Antibody Fv designs against sterol carrier protein 2

The target was sterol carrier protein 2 from the Culex pipiens complex: MSLKSDEVFAKIAKRLENIDPANRQVQQVYKFRITKDGKVVKNWVMDLKAVKLTESDGDAEATLIMDDEIMFAIGTGAMPAKEAMAQDKMEVEGQVELIFLLEPFIASLK

The starting Fv, numbered sequentially along its heavy (H:) and light (L:) chains, with target residues left unprefixed, was: VH: QVQLVQSGAEVKETGESLNISCKVSGNRSTNYAISWVRQMPGNGLEWMGRILFRDSYTNYRPSFQGHVTISADKSTSTAYLQWRSLKASDTAMYYCARQLASYYKNQYYYRTFLIWGQGTMVTVSS VL: EIVMTQSPLTLPVTPGAPASISCRSSQSLLDSNGFNFLDWYLQKPGQSPQLLIYLASYRFSGVPDRFSGSGSGTDFTLKISRVEAEDVGVYYCMQYLKLDDFGQGTRLEIK

The two are predicted to dock like this:
Amino acid sequence: MSLKSDEVFAKIAKRLENIDPANRQVQQVYKFRITKDGKVVKNWVMDLKAVKLTESDGDAEATLIMDDEIMFAIGTGAMPAKEAMAQDKMEVEGQVELIFLLEPFIASLK
Amino acid sequence: QVQLVQSGAEVKETGESLNISCKVSGNRSTNYAISWVRQMPGNGLEWMGRILFRDSYTNYRPSFQGHVTISADKSTSTAYLQWRSLKASDTAMYYCARQLASYYKNQYYYRTFLIWGQGTMVTVSS
Amino acid sequence: EIVMTQSPLTLPVTPGAPASISCRSSQSLLDSNGFNFLDWYLQKPGQSPQLLIYLASYRFSGVPDRFSGSGSGTDFTLKISRVEAEDVGVYYCMQYLKLDDFGQGTRLEIK
């Protein structure tokens, strides 16, 4: 059950370990639902209030739903998140505008 | 890729009915609305109303309420703009646009128009 | 309904010169999270509108960096650092905090 997006979430986890709490700009809770062939295969909760990433199907203010390959493309910079949304490659539930707060954070994962 | 393809140009007379369409091709999501935007000759853009495909929920600008009907067919991924009786002032270009939808606090919020259709020119002569 | 007022309504520009377009709303477009619910669209001659800037200041994918958006609350500005011939068209601001309202449009012309 190894996914390409697992590499992206490992980078997120490492990034969160090194966050300076005094300069935290985004303090929302995001969920990532990773799919393969249209079926959910993994859930991650990125809690930027607690500065914590967990593999779980917990509560979030915005939920991003996408195929494993799409998450990998976004996390490595091959595809902008807003383009994925526009082309229906990423589905969003909850407060969709909160996704736009993530853009600098995602860019920093390179 | 996702595209909005509108029905062709129409030439009509006052009092006639009309139904124009906007088909979403490519992938589809129920988290989006289709909005209709009017542009009268020589004038700017005017939002008319929208429909959310998920439950066919509609919102209208009050000035268009009762004059037009917005509907959708989920099975064909098509939204419609309909007039029961056209007026000469209905002569305009009509665009559909795919609008982001956000659901929280027990209501829908609508956001940016990411993708636009090519437009449908409607000419109404008296 | 939120009244959106653009100025100028016509903007003749020498190629290579900067351009600035103002958009004012009758109500604040700022939410509690710090987002301003305002977009800028360009309609080139004979074409559908296209998104340039969303949330007042975020450039959409593929939009040249000579375009920038700024402002907050009720006052917003679109700037083009150096106008090119392909920038000709009508620029619209649109609010989407309460329903959707477009500004009147600003026609950018090359003189």

All structures and effects on binding described here were predicted by computer, not measured in a laboratory.

1. The first design combined H:p.Asn27Pro in CDR-H1 with H:p.Ala101Ile and H:p.Tyr104Val in CDR-H3, and ranked level with the starting Fv, which remained the current lead. H:Pro27 and H:Ile101, like their predecessors, only grazed the target, while H:Val104 rested against Gln95 as tyrosine had. CDR-H1 lost hydrogen bonds to Asp88 and Glu91 at no evident net cost.

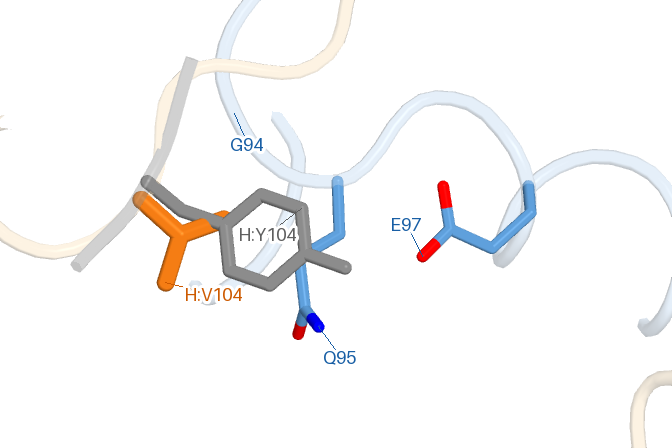
H:p.Tyr104Val near target Gly94, Gln95 and Glu97, with the old side chain gray, the new one orange and target residues blue. Dashes in these pictures mark polar contacts in a single prediction; a bond that most other predictions lack is treated as absent in the text.

2. With H:p.Arg111Trp in CDR-H3, the design ranked worse. Arginine had formed a salt bridge with Glu97; tryptophan instead lay against hydrophobic Met85, Val96 and Phe100. H:Ser102 also lost its hold on Val96. In this pose, the new packing apparently did not repay the lost polar interactions.

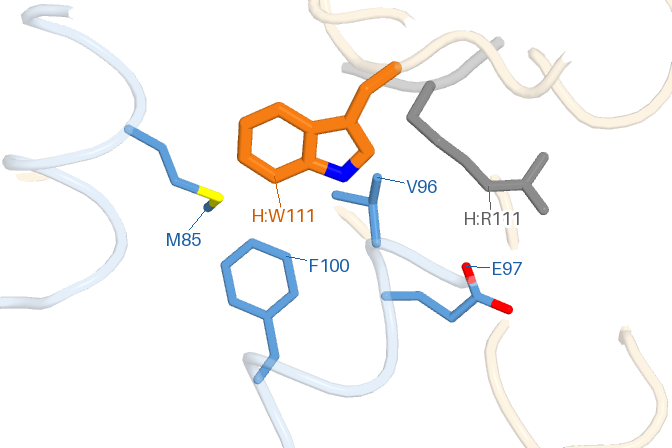
H:p.Arg111Trp with target Met85, Val96, Glu97 and Phe100.

3. Pairing H:p.Ser29Phe in CDR-H1 with H:p.Ser102Ala in CDR-H3 gave a worse ranking. H:Phe29 kept the backbone hydrogen bond to Asp88 and spread along Asp88 to Glu91, but could not reproduce serine's hydrogen bond to Glu91. H:Ala102 lacked the hydroxyl that had engaged the backbone of Gly94 and Val96. Either loss could have been responsible.

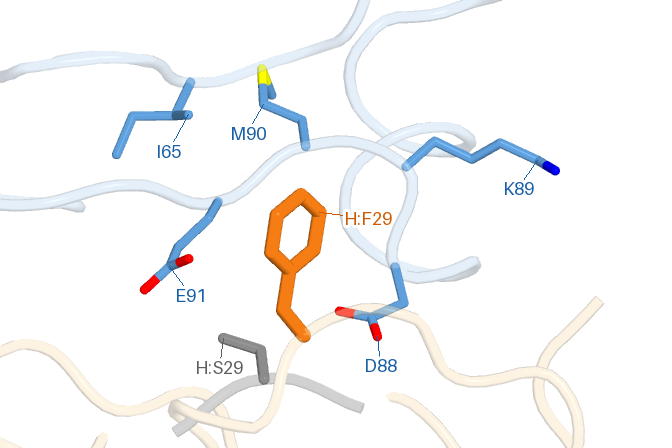
H:p.Ser29Phe beside target Asp88, Lys89, Met90 and Glu91.

4. The CDR-H3 swaps H:p.Tyr104Asp and H:p.Arg111Lys, together with the framework swap L:p.Tyr54Val, left the ranking essentially unchanged, and the current lead stayed. H:Lys111 preserved the salt bridge to Glu97 and added contact with Val96. H:Asp104 hardly reached Gln95, while L:Val54 retained Phe100 but let go of Lys82. Keeping the charge pair may have helped the interface tolerate the smaller side chains.

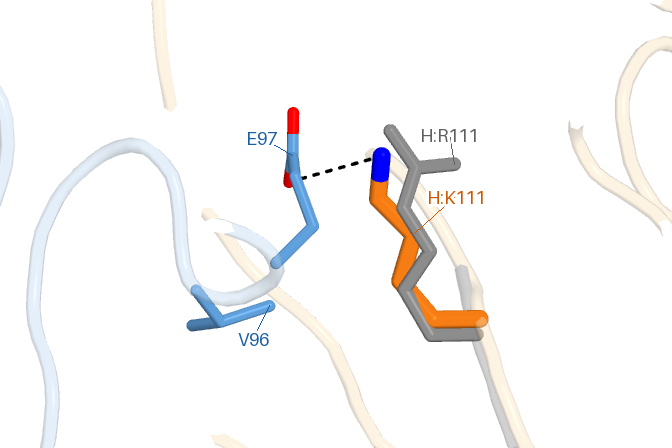
H:p.Arg111Lys with target Val96 and Glu97.

5. The single CDR-L1 swap L:p.Asn33Leu ranked worse. Asparagine had skimmed Gln95, and leucine merely skimmed Gln95 and Leu98, so its hydrophobic surface found little to cover. The cost may have been indirect, since H:Ser102 lost both its packing and its hydrogen bond with Val96.

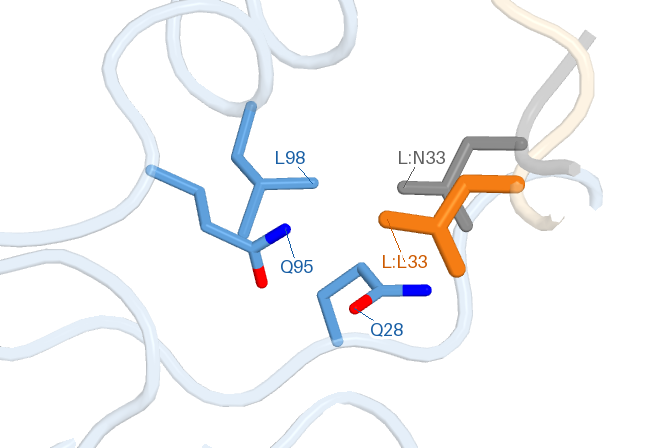
L:p.Asn33Leu near target Gln28, Gln95 and Leu98.

6. A worse ranking followed L:p.Phe37Tyr, also in CDR-L1. The added hydroxyl hydrogen-bonded to Glu97, replacing phenylalanine's packing against that residue. Meanwhile L:Phe35 slipped off Glu97, H:Leu114 traded Ala86 for Phe100, and H:Val2 lost its backbone bond to Gln87. The new hydrogen bond seemingly did not justify the rearrangement.

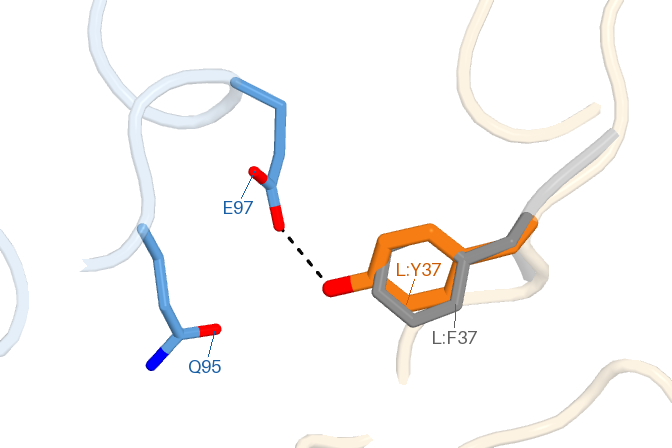
L:p.Phe37Tyr with target Gln95 and Glu97, the old binder laid onto the new pose.

7. A design carrying H:p.Ser29Phe, L:p.Asn33Leu and the CDR-H3 swap H:p.Leu114Trp ranked better and became the current lead. H:Phe29 exchanged serine's hydrogen bonds for packing along Asp88 to Glu91. H:Trp114 covered Met85 as well as the Ala86 that leucine had reached, a plausible fit for a broad ring on a nonpolar helix surface. L:Leu33 remained peripheral, near Gln28 and Leu98.

The pose shifted too: H:Tyr104 bonded to the Ala60 backbone, H:Lys105 paired with Asp59, and H:Tyr109 met Gly94. Only the tryptophan was previously untried, but no design isolated it, so the gain belonged to the combination.

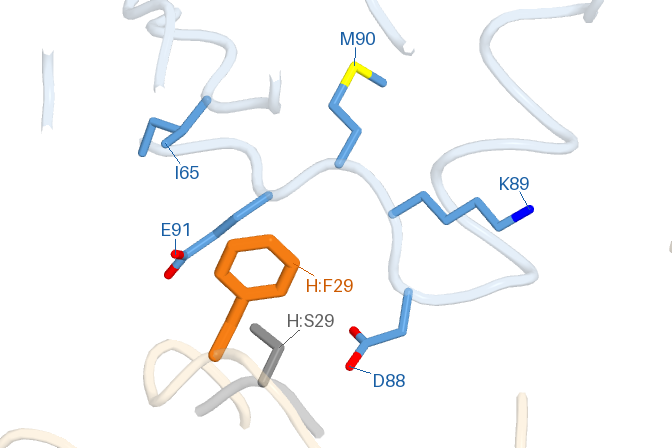
H:p.Ser29Phe alongside target Asp88, Lys89, Met90 and Glu91.

8. Introducing H:p.Arg28Ile in CDR-H1 and H:p.Tyr104Lys in CDR-H3 made the design rank far worse than the current lead. H:Arg28 had supplied a salt bridge to Asp67 and a backbone bond to Asp88, whereas isoleucine made no lasting contact. H:Lys104 abandoned tyrosine's contacts with Ala60 and Gly94 for Gln95. Losing both footholds together may explain the drop, though their shares could not be separated.

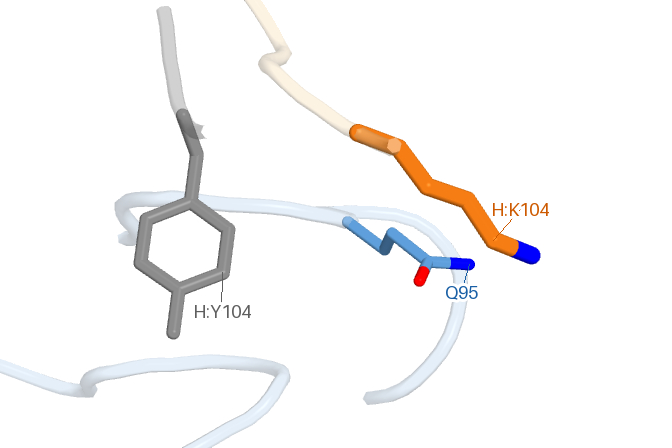
H:p.Tyr104Lys near target Gln95, the old binder laid onto the new pose.

9. The design with H:p.Leu100Glu and H:p.Tyr109Leu in CDR-H3 and L:p.Phe35Asn in CDR-L1 ranked far worse. Its placement on the target was too uncertain to assign contacts. In the current lead, H:Tyr109 had covered Gly94 and Gln95, L:Phe35 had met Glu97 and Leu101, and H:Leu100 had no stable partner. Removing aromatic surface while adding negative charge against an acidic site was a possible cause.

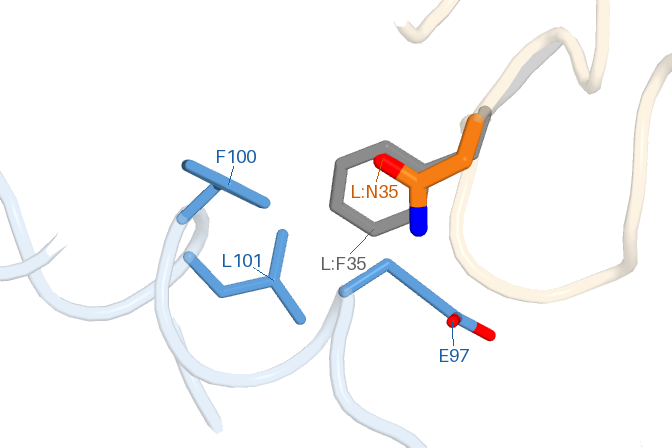
L:p.Phe35Asn with target Glu97, Phe100 and Leu101, the variant laid onto the earlier design's pose.

10. In CDR-L2, L:p.Leu55Gln and L:p.Tyr58Trp together ranked worse. L:Gln55 hydrogen-bonded to Glu97 but surrendered leucine's packing against Glu97 and Phe100. L:Trp58 touched Phe100 just as tyrosine had. CDR-H3 also lost interactions with Asp59, Ala60 and Gly94. As in design 6, trading packing for a hydrogen bond to Glu97 appeared unprofitable.

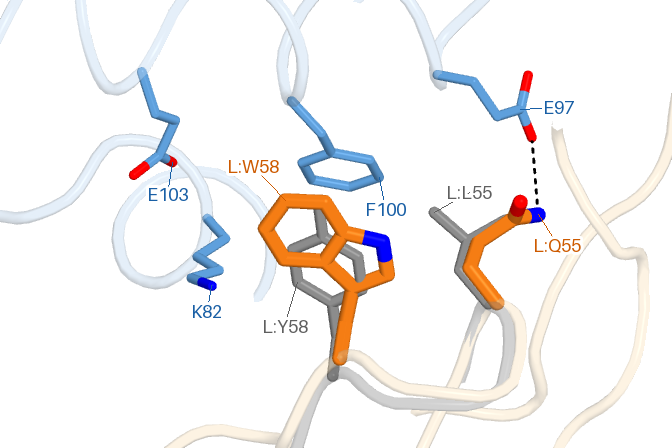
L:p.Leu55Gln and L:p.Tyr58Trp with target Lys82, Glu97, Phe100 and Glu103.

11. The ranking was also worse with H:p.Phe29Met in CDR-H1 and L:p.Tyr54Asn in the framework. H:Met29 kept Asp88 and Glu91 but no longer covered Lys89 and Met90. L:Asn54 still met Phe100, although a small amide offers a hydrophobic partner less than a ring does. H:Tyr104 moved from Ala60 to Gln95, and the salt bridge to Asp59 disappeared. Reduced packing at either swapped position might have loosened the pose.

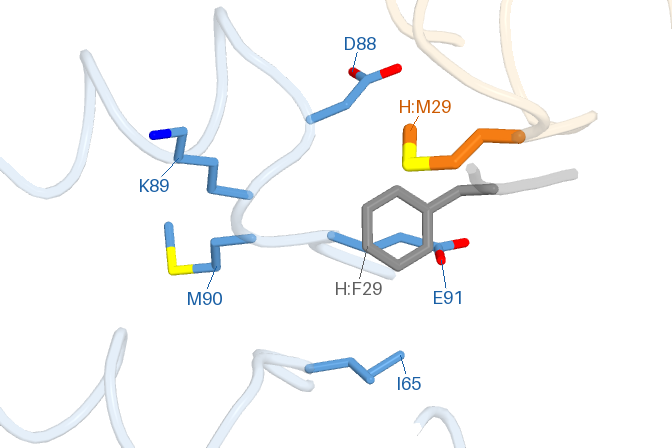
H:p.Phe29Met beside target Asp88, Lys89, Met90 and Glu91.

12. Combining H:p.Thr30Glu in CDR-H1 with H:p.Arg111Trp produced a design that ranked better and took over as the current lead. Threonine had made no consistent contact; H:Glu30 bonded to Glu91 through its backbone, so its charge was not an obvious benefit. H:Trp111 gave up the Glu97 salt bridge but nestled against Val96, Glu97 and Phe100.

Elsewhere, H:Asn31 gained a hydrogen bond and H:Arg54 a salt bridge, both to Glu93, and H:Leu100 reached Met85, while the link to Asp59 was lost. Since the same tryptophan had ranked worse in design 2, its value probably depended on the shifted pose or the accompanying swaps.

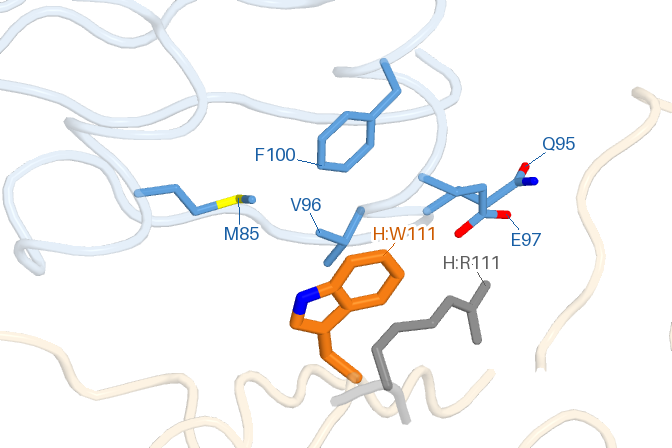
H:p.Arg111Trp with target Met85, Gln95, Val96, Glu97 and Phe100.

13. The CDR-H3 pair H:p.Ser102Ala and H:p.Tyr109Thr ranked far worse. H:Ala102 stayed against Glu93 but lost serine's hydrogen bond to the Gly94 backbone. H:Thr109 scarcely reached Gly94, where tyrosine had covered both Gly94 and Gln95. Backbone bonds at Glu91 and Ala60 also vanished. Glycine leaves the backbone exposed, which likely suited a small hydroxyl and a flat ring, and this design removed both.

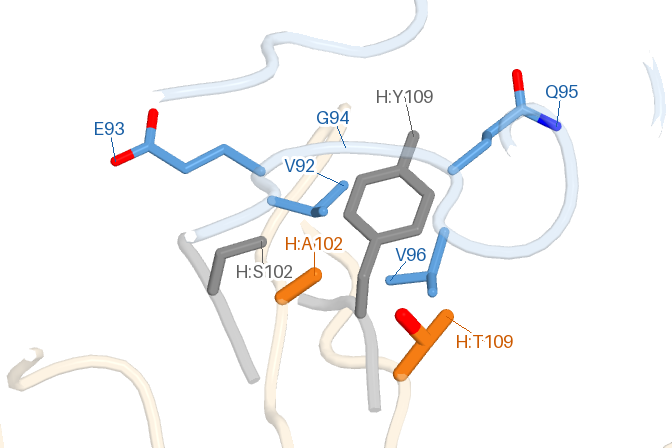
H:p.Ser102Ala and H:p.Tyr109Thr along target Val92 to Val96.

14. On its own, H:p.Tyr104Ser in CDR-H3 ranked better and became the current lead. Tyrosine had lain across Ala60 to Thr63, Glu93 and Gly94, hydrogen-bonding to Ala60 and Thr63; serine only brushed Ala60, Glu93 and Gly94. H:Lys105 lost its bond to Ala60, while H:Leu100 gained Val96 and L:Ser61 bonded to Glu83. The local contacts did not explain the improvement, although removing bulk may have let the rest of the interface settle.

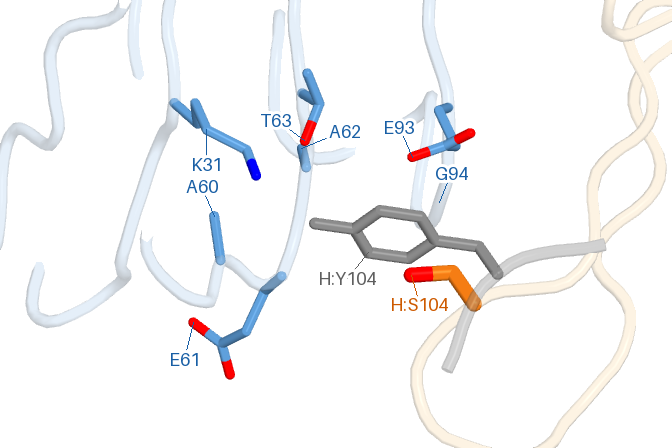
H:p.Tyr104Ser near target Ala60 to Thr63, Glu93 and Gly94.

Design 14 was the overall best, ranking far better than the start, with a confidently predicted interface. It carried H:p.Ser29Phe, H:p.Thr30Glu, H:p.Tyr104Ser, H:p.Arg111Trp, H:p.Leu114Trp and L:p.Asn33Leu.

Its sequence was: VH: QVQLVQSGAEVKETGESLNISCKVSGNRFENYAISWVRQMPGNGLEWMGRILFRDSYTNYRPSFQGHVTISADKSTSTAYLQWRSLKASDTAMYYCARQLASYSKNQYYYWTFWIWGQGTMVTVSS VL: EIVMTQSPLTLPVTPGAPASISCRSSQSLLDSLGFNFLDWYLQKPGQSPQLLIYLASYRFSGVPDRFSGSGSGTDFTLKISRVEAEDVGVYYCMQYLKLDDFGQGTRLEIK

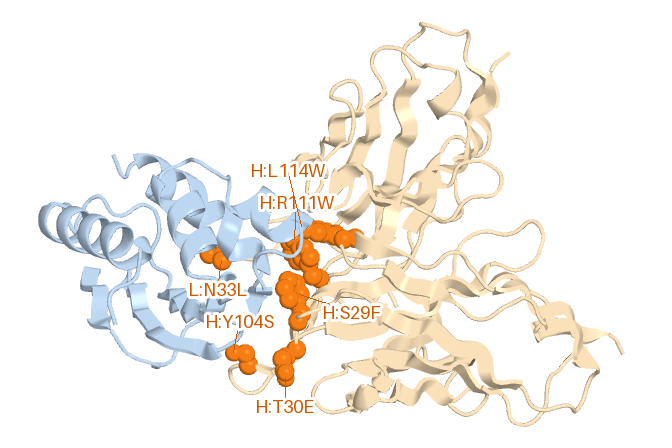
The final complex, with the target pale blue, the binder pale orange and side chains that differ from the start as orange spheres.

The predictions favored aromatic and aliphatic cover for the target's helices. H:Trp114 and H:Leu100 shared Met85, H:Trp111 lay over Val96, Glu97 and Phe100, and L:Phe35, L:Tyr54, L:Leu55 and L:Tyr58 surrounded Phe100. Along the neighboring loops and strand, they favored a ring at H:29, backbone bonding at H:30, and polar partners for the acids: H:Arg98 for Asp88, H:Asn31 for Glu91 and Glu93, and H:Arg54 for Glu93. Around Gly94, the preferred arrangement was a hydroxyl at H:102, an aromatic at H:109 and a small serine at H:104.

They disfavored exchanging light-chain packing for hydrogen bonds to Glu97. Designs that removed H:Arg28, H:Ser102, H:Tyr109 or L:Phe35 also ranked worse, though always with other swaps present. The large hydrophobic replacements were favored only in combination, so each needed judging in the pose its neighbors created.